Client: The target is the bacterial hydrogenase assembly protein HypC: MCLAVPMEVKKITDNWAVVEYEGTRREVRLDLVDPKPEVGDYVIIHAGFALHRIDEEEAKENLKYWKEILNKDI
The starting minibinder is: SSLMDEVVEFGEEMYRKVAENYDNPELIEKAGDHLAYLKALKNGQKVPKSSLSPEDSRIFFEVYKELKGKYSKKAAIKFQINFF

Modelled complex:
């Protein structure tokens, strides 16, 4: 199952990045995302690849709807 | 629910765009399989979802970006979560 939650880019090395959500880190490939993200950007990940870059404001909005859809309140 | 109605409509348009714009029977079949999953989910069925390769995910995500503005933000995100 692909993870749809936006994750923050913490480190970039060549065509891969370390990304983080709530303290959990993953390594993802950057080969498929355009424009290429910078550290501090957020990305949507599918199948171990970043597919879409979003800024922090957009990530907050995306997370809001994500949480509403999963019915994770309080 | 009306939200899942909208999600299925999104999936139908995704399938149509893929079928119209890509001469790739395997990709079209994948889009159809994932549309069928959305329909099952709408009907309260818990069925396994097949995986997408990174390359297929990239193509579907490009079509997703083109289409998402036609739908509510909630529906677009719910579609993304369940189609991919």
């Amino acid at each position: 199952m692909c993870l749809a939650v936006p994750m923050e880019v913490k480190k970039i090395t060549d065509n891969w990045a370390v990304v983080e959500y709530e303290g959990t880190r993953r390594e993802v490939r950057l080969d498929l995302v355009d424009p290429k993200p910078e550290v501090g950007d957020y990305v949507i990940i599918h199948a171990g690849f970043a597919l879409h870059r979003i800024d922090e404001e957009e990530a907050k909005e995306n997370l809001k709807y994500w949480k509403e859809i999963l019915n994770k309140d309080i | 629910s009306s939200l899942m109605d909208e999600v299925v409509e999104f999936g139908e348009e995704m399938y149509r765009k893929v079928a119209e714009n890509y001469d790739n029977p395997e990709l079209i079949e994948k889009a159809g399989d994932h549309l069928a999953y959305l329909k099952a989910l709408k009907n309260g069925q818990k069925v396994p979802k097949s995986s997408l390769s990174p390359e297929d995910s990239r193509i579907f995500f490009e079509v997703y970006k083109e289409l998402k503005g036609k739908y509510s933000k909630k529906a677009a995100i719910k579609f993304q979560i369940n189609f991919f």
Where do they meet?

Consultant: Binder helix 3 lies against the target's Leu32, Phe49, Leu51 and His52, while helix 4 covers a target helix carrying Tyr65, Trp66 and Ile69. All structures and binding effects here are computed predictions, not measurements. Changes are always in the binder, and their contact partners are in the target. Each variant is compared with the reference, the best design so far.

Client: What about glutamate in place of Leu52, phenylalanine in place of Lys73, arginine in place of Lys74 and leucine in place of Phe84?

Consultant: That is expected to hurt. The lysines form salt bridges with Glu61 and Glu68, and Phe84 rests on His46. The variant has no reliable placement, so the cause is unclear.

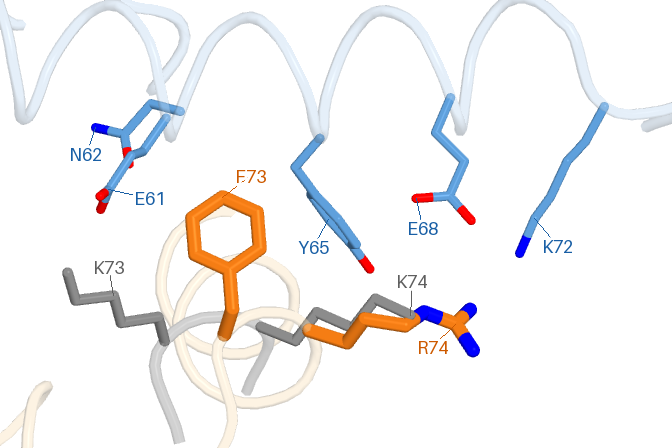
Arginine at 74 and phenylalanine at 73 near target Glu61, Tyr65 and Glu68, with old side chains gray, new ones orange and target residues blue. These views use one predicted model apiece and draw its polar contacts as dashes; the text counts only contacts that most of the models share.

Client: Tyrosine in place of both Leu52 and Lys65?

Consultant: The pair is predicted to be harmless. Tyr65 keeps the lysine's contact with His52, reaches Ile54 and hydrogen-bonds to Glu58, but binder Phe61 loses His52. Position 52 stays peripheral. Without a net gain, the reference stands.

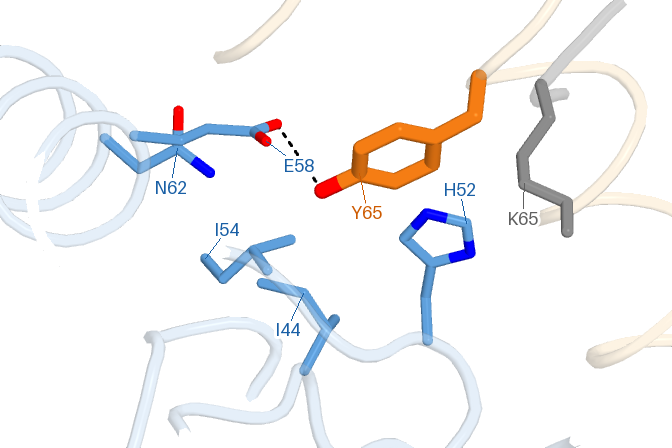
Tyrosine at 65 near target His52, Ile54 and Glu58.

Client: Valine in place of Lys73, and threonine in place of Ile77?

Consultant: This variant is predicted to bind more weakly. Ile77 nestles among Asn62, Tyr65, Trp66 and Ile69. Smaller, polar threonine may suit that greasy patch poorly, though the new contacts are uncertain and valine could contribute.

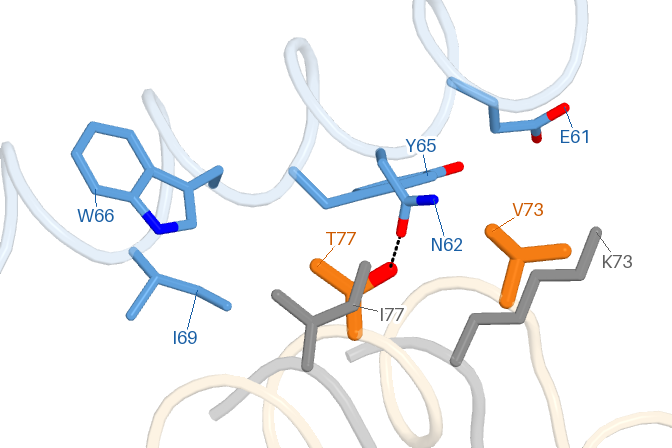
Threonine at 77 and valine at 73 near target Tyr65, Trp66 and Ile69.

Client: Threonine in place of Lys65, with asparagine in place of Phe84?

Consultant: Together they are predicted to impair binding. The original residues lean on His52 and His46, respectively. Shorter replacements might not cover those rings as well, but no dependable complex emerges.

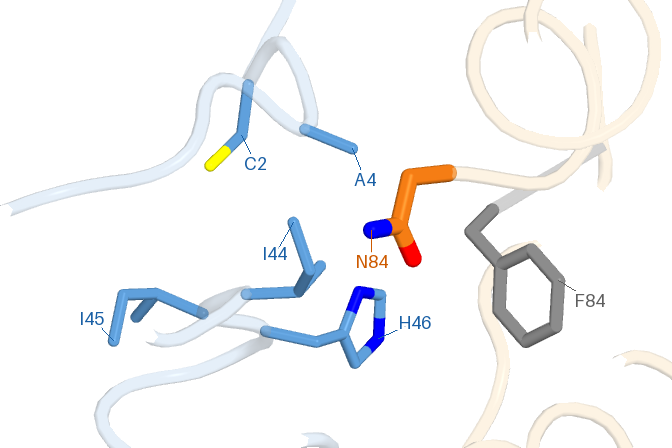
Asparagine at 84 near target Ile44 and His46.

Client: Take phenylalanine in place of Lys49, isoleucine in place of Lys78, glycine in place of Gln80 and leucine in place of Ile81.

Consultant: The set is predicted to be harmful, with its position unresolved. Lys49 touches Met1, Lys78 touches Ile69, and Ile81 fits against Trp66 and Ile69. Leucine may alter that fit, and glycine may loosen helix 4.

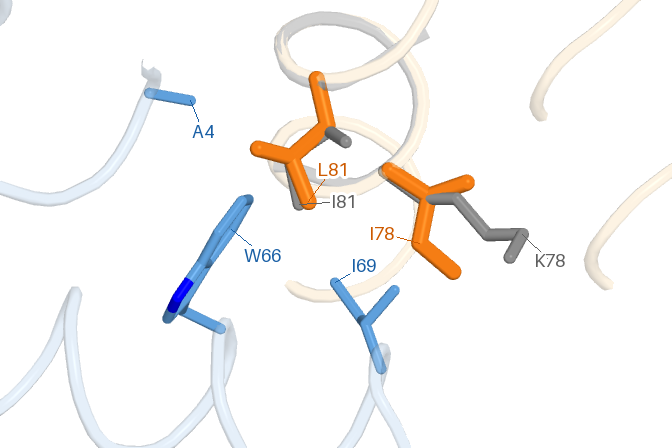
Leucine at 81 and isoleucine at 78, overlaid on the reference pose near target Trp66 and Ile69.

Client: Lysine in place of Arg58, and asparagine in place of Lys65?

Consultant: These are predicted to improve binding, and this becomes the reference. Arginine simply lay against Leu32. Lysine contacts Leu32 and Leu51 and hydrogen-bonds to both backbones, plausibly because its compact amino tip fits between their carbonyls. Asn65 retains His52. The gain comes even though Lys73 loses its salt bridge, and neither change can take sole credit.

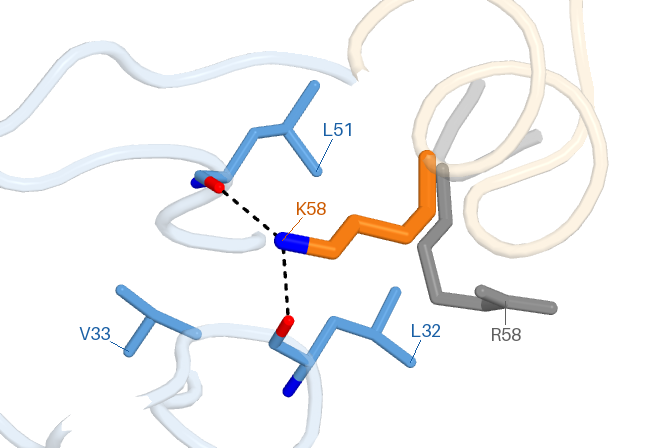
Lysine at 58 near target Leu32, Val33 and Leu51.

Client: Now tryptophan in place of Pro54, isoleucine in place of Gln80, phenylalanine in place of Ile81 and arginine in place of Asn82?

Consultant: Expect a much weaker predicted binder. Pro54 sits on Phe49 and Ile81 on Trp66 and Ile69, while the other two contribute little contact. Large rings may crowd these sites, although the model cannot settle on an arrangement.

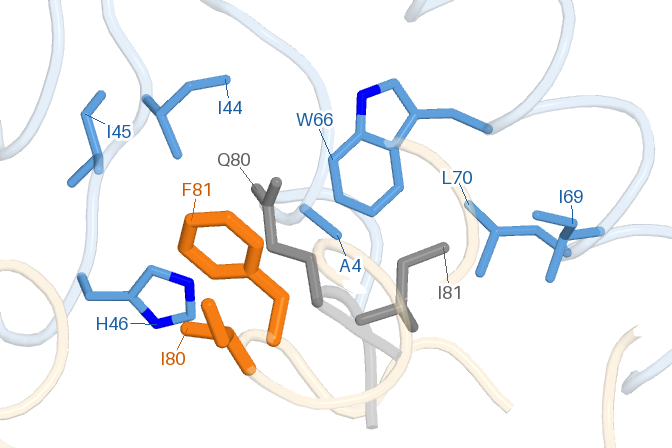
Phenylalanine at 81 and isoleucine at 80, overlaid on the reference pose near target Ile44, Trp66 and Ile69.

Client: Leucine in place of both Lys58 and Phe61, tyrosine in place of Lys73 and aspartate in place of Lys74?

Consultant: That is predicted to be very damaging. Leucine cannot make Lys58's hydrogen bonds, and aspartate would face the like-charged Glu68. Both are possible causes, with no trustworthy structure to check.

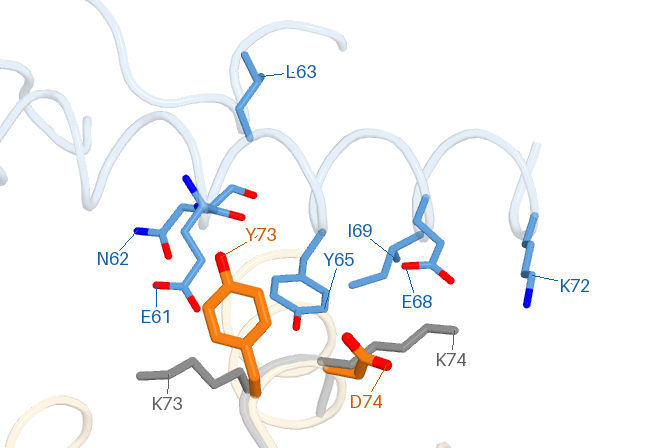
Aspartate at 74 and tyrosine at 73, overlaid on the reference pose near target Glu61, Tyr65 and Glu68.

Client: Glutamate in place of both Pro54 and Ser57, arginine in place of Lys68 and isoleucine in place of Lys78?

Consultant: Binding is predicted to be far weaker, and the docking is uncertain. Pro54 and Ser57 meet Phe49 and His46, where burying acids could be costly. Lys78's salt bridge with Asp73 also becomes impossible.

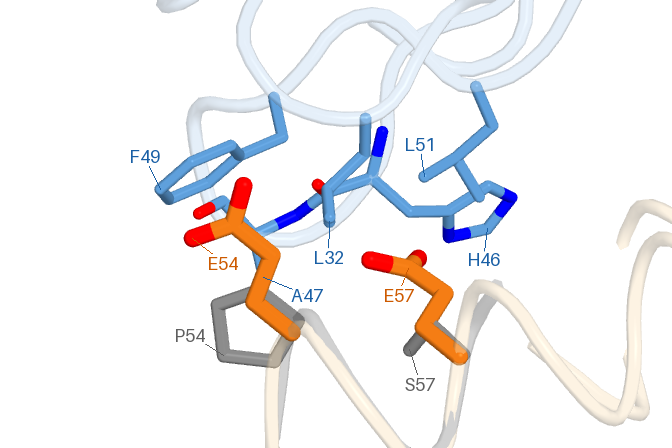
Glutamates at 57 and 54, overlaid on the reference pose near target His46, Phe49 and Leu51.

Client: Alanine in place of Lys58, tyrosine in place of Phe61, methionine in place of Lys68 and histidine in place of Gln80?

Consultant: These are expected to hurt badly. Alanine removes the amino group bonding to Leu32 and Leu51, and tyrosine adds a hydroxyl where Phe61 meets Ile44, Leu51 and His52. No convincing pose distinguishes these explanations.

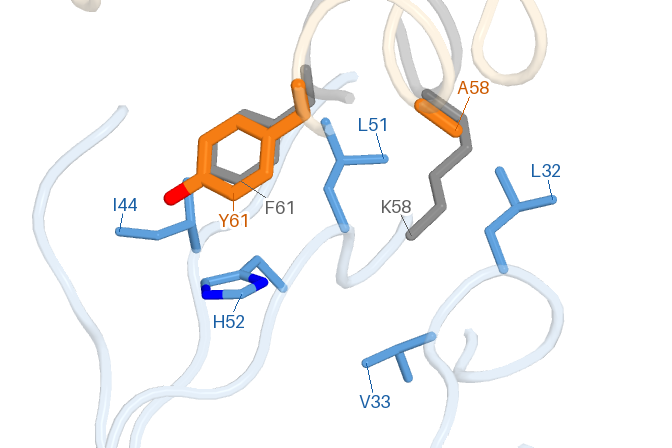
Tyrosine at 61 and alanine at 58 near target Leu32, Leu51 and His52.

Client: Asparagine in place of Lys74, phenylalanine in place of Gln80, threonine in place of Ile81 and histidine in place of Phe84?

Consultant: The combination is predicted to impair binding severely. Lys74 and Ile81 cover Tyr65, Trp66 and Ile69 between them. Short polar replacements probably cover them less well, though their placement is unknown.

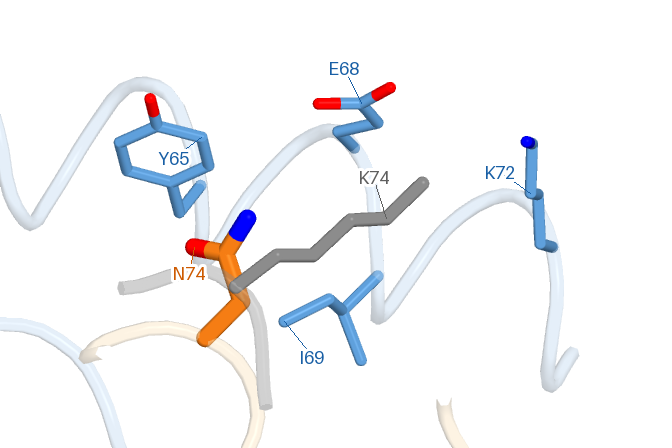
Asparagine at 74, overlaid on the reference pose near target Tyr65, Glu68 and Ile69.

Client: Phenylalanine in place of both Leu52 and Gln80, isoleucine in place of Glu55 and arginine in place of Lys58?

Consultant: This is predicted to be very harmful, with no clear binding mode. Only Lys58 has substantial contacts to lose, and arginine lacked its backbone bonds in the starting design. Still, that design had a defined interface, so the added hydrophobic residues may matter too.

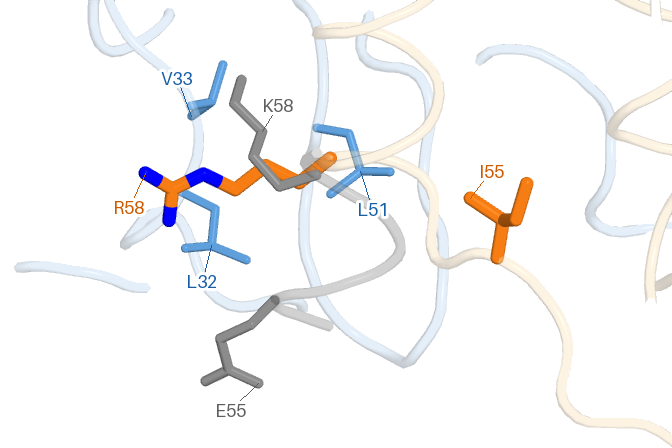
Arginine at 58 and isoleucine at 55, overlaid on the reference pose near target Leu32 and Leu51.

Client: Asparagine in place of Ser53, alanine in place of Ser57, glutamine in place of Phe61 and isoleucine in place of Lys74?

Consultant: This variant is predicted to bind much more tightly and becomes the reference. Ile74 keeps the lysine's contacts with Tyr65, Glu68 and Ile69, giving up a salt bridge but removing a positive charge near target Lys72. Ala57 adds Leu51 to its His46 contact, Gln61 holds Leu51 and His52 but releases Ile44, and Asn53 grazes His46.

Elsewhere, binder Leu52's backbone now hydrogen-bonds to His46, and Lys78 bonds to the backbone of target Ile74. Better nonpolar fit may underlie the gain, but no change is tested alone.

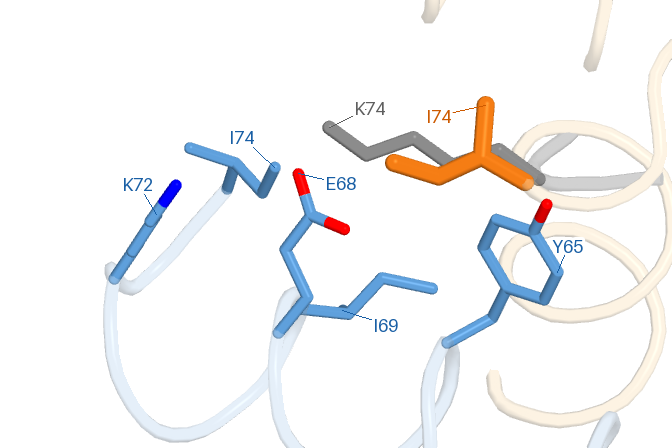
Isoleucine at 74 near target Tyr65, Glu68, Ile69 and Lys72.

Client: Proline in place of Lys68, with serine in place of Lys78?

Consultant: Both together are expected to hurt greatly, leaving the complex ill-defined. Proline forfeits a salt bridge with Glu58 and may disrupt helix 3. Serine is probably too short to reach Ile69 and target Ile74.

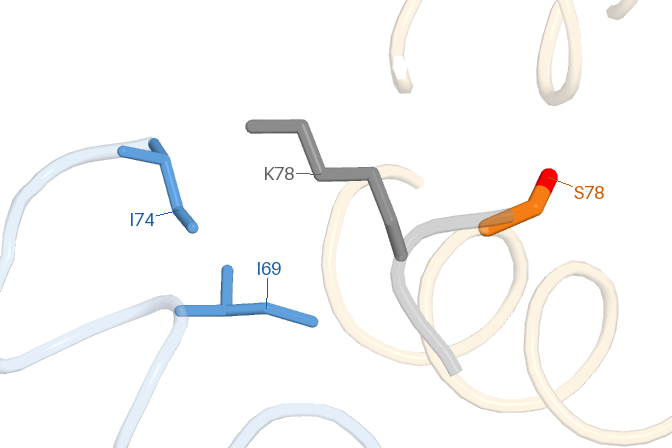
Serine at 78, overlaid on the reference pose near target Ile69 and Ile74.

Client: Tyrosine in place of Gln61, and leucine in place of Lys78?

Consultant: They are predicted to be highly damaging. Tyrosine keeps Leu51 and His52 and adds Ile44. Leucine keeps Ile69 but loses both the contact and the hydrogen bond with target Ile74, and binder Ile81 leaves Leu3. Those losses may outweigh the added contact, or the ring itself may fit poorly.

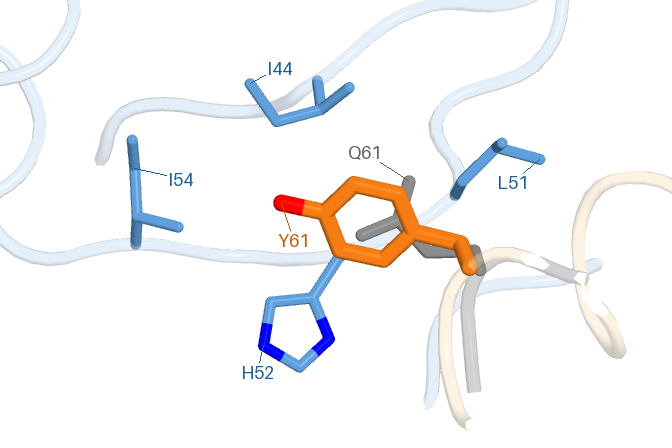
Tyrosine at 61 near target Ile44, Leu51 and His52.

Client: Glutamate in place of Leu52, and isoleucine in place of Pro54?

Consultant: Weaker binding is predicted. Isoleucine keeps Phe49 and trades Ala47 for Leu32, His46 and Leu51. However, Glu52 only brushes His46, without the backbone hydrogen bond, and Ile81 again leaves Leu3. Wider contact apparently cannot compensate.

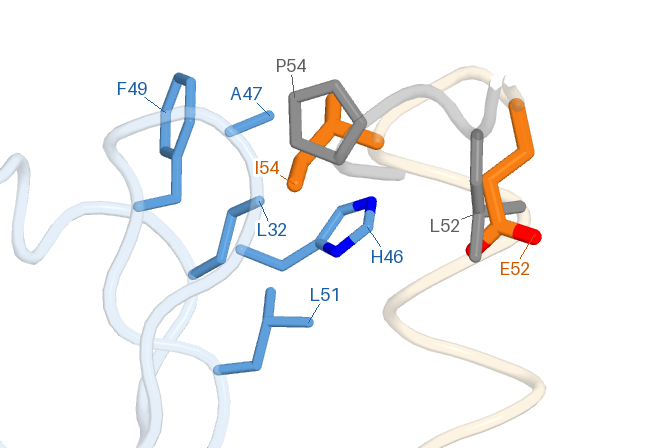
Isoleucine at 54 and glutamate at 52 near target Leu32, His46 and Phe49.

Client: Tyrosine in place of Pro54, proline in place of Glu55, leucine in place of Lys73 and arginine in place of Ile74?

Consultant: These are predicted to impair binding sharply. Tyrosine may crowd Ala47 and Phe49, where proline sits, and arginine returns a positive charge near Lys72. Without a credible pose, both remain inferences.

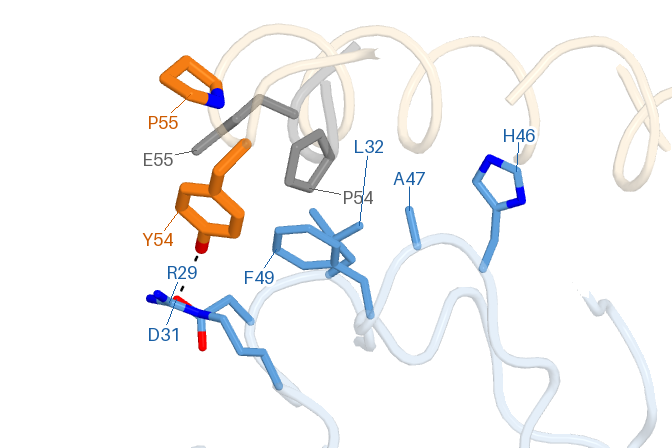
Tyrosine at 54 and proline at 55, overlaid on the reference pose near target Leu32, Ala47 and Phe49.

Client: Which design comes out best?

Consultant: The one carrying Asn53, Ala57, Lys58, Gln61, Asn65 and Ile74. It has a confidently modelled interface and is predicted to bind far more tightly than the start: SSLMDEVVEFGEEMYRKVAENYDNPELIEKAGDHLAYLKALKNGQKVPKSSLNPEDAKIFQEVYNELKGKYSKIAAIKFQINFF

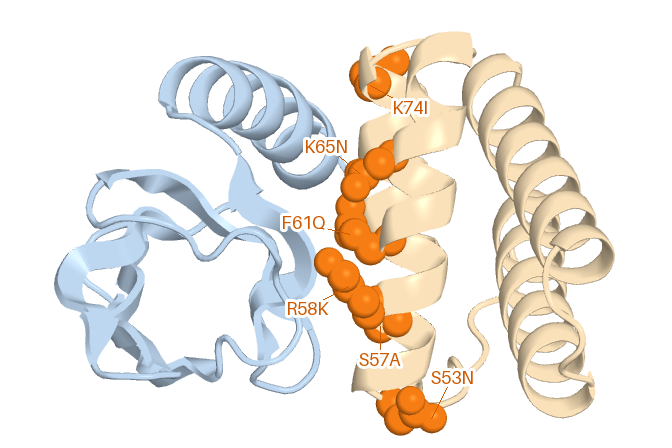
The final complex, with the target pale blue, the binder pale orange and side chains that differ from the start as orange spheres.

Client: So what does this target want?

Consultant: The predictions favor isoleucines at binder positions 74, 77 and 81, covering the target's Tyr65, Trp66 and Ile69. Along helix 3, they favor compact Pro54 and Ala57 against Phe49, His46 and Leu51, with glutamine at 61 and asparagine at 65 beside His52. Lysines at 58 and 78 bond to the target's backbone, Lys68 pairs with Glu58, and Leu52's backbone engages His46.

They disfavor replacing those lysines, acids at 52, 54, 57 or 74, large rings at 54, short polar residues at 77 or 81, and new prolines in helix 3. Since every variant combines changes, each individual preference remains an inference.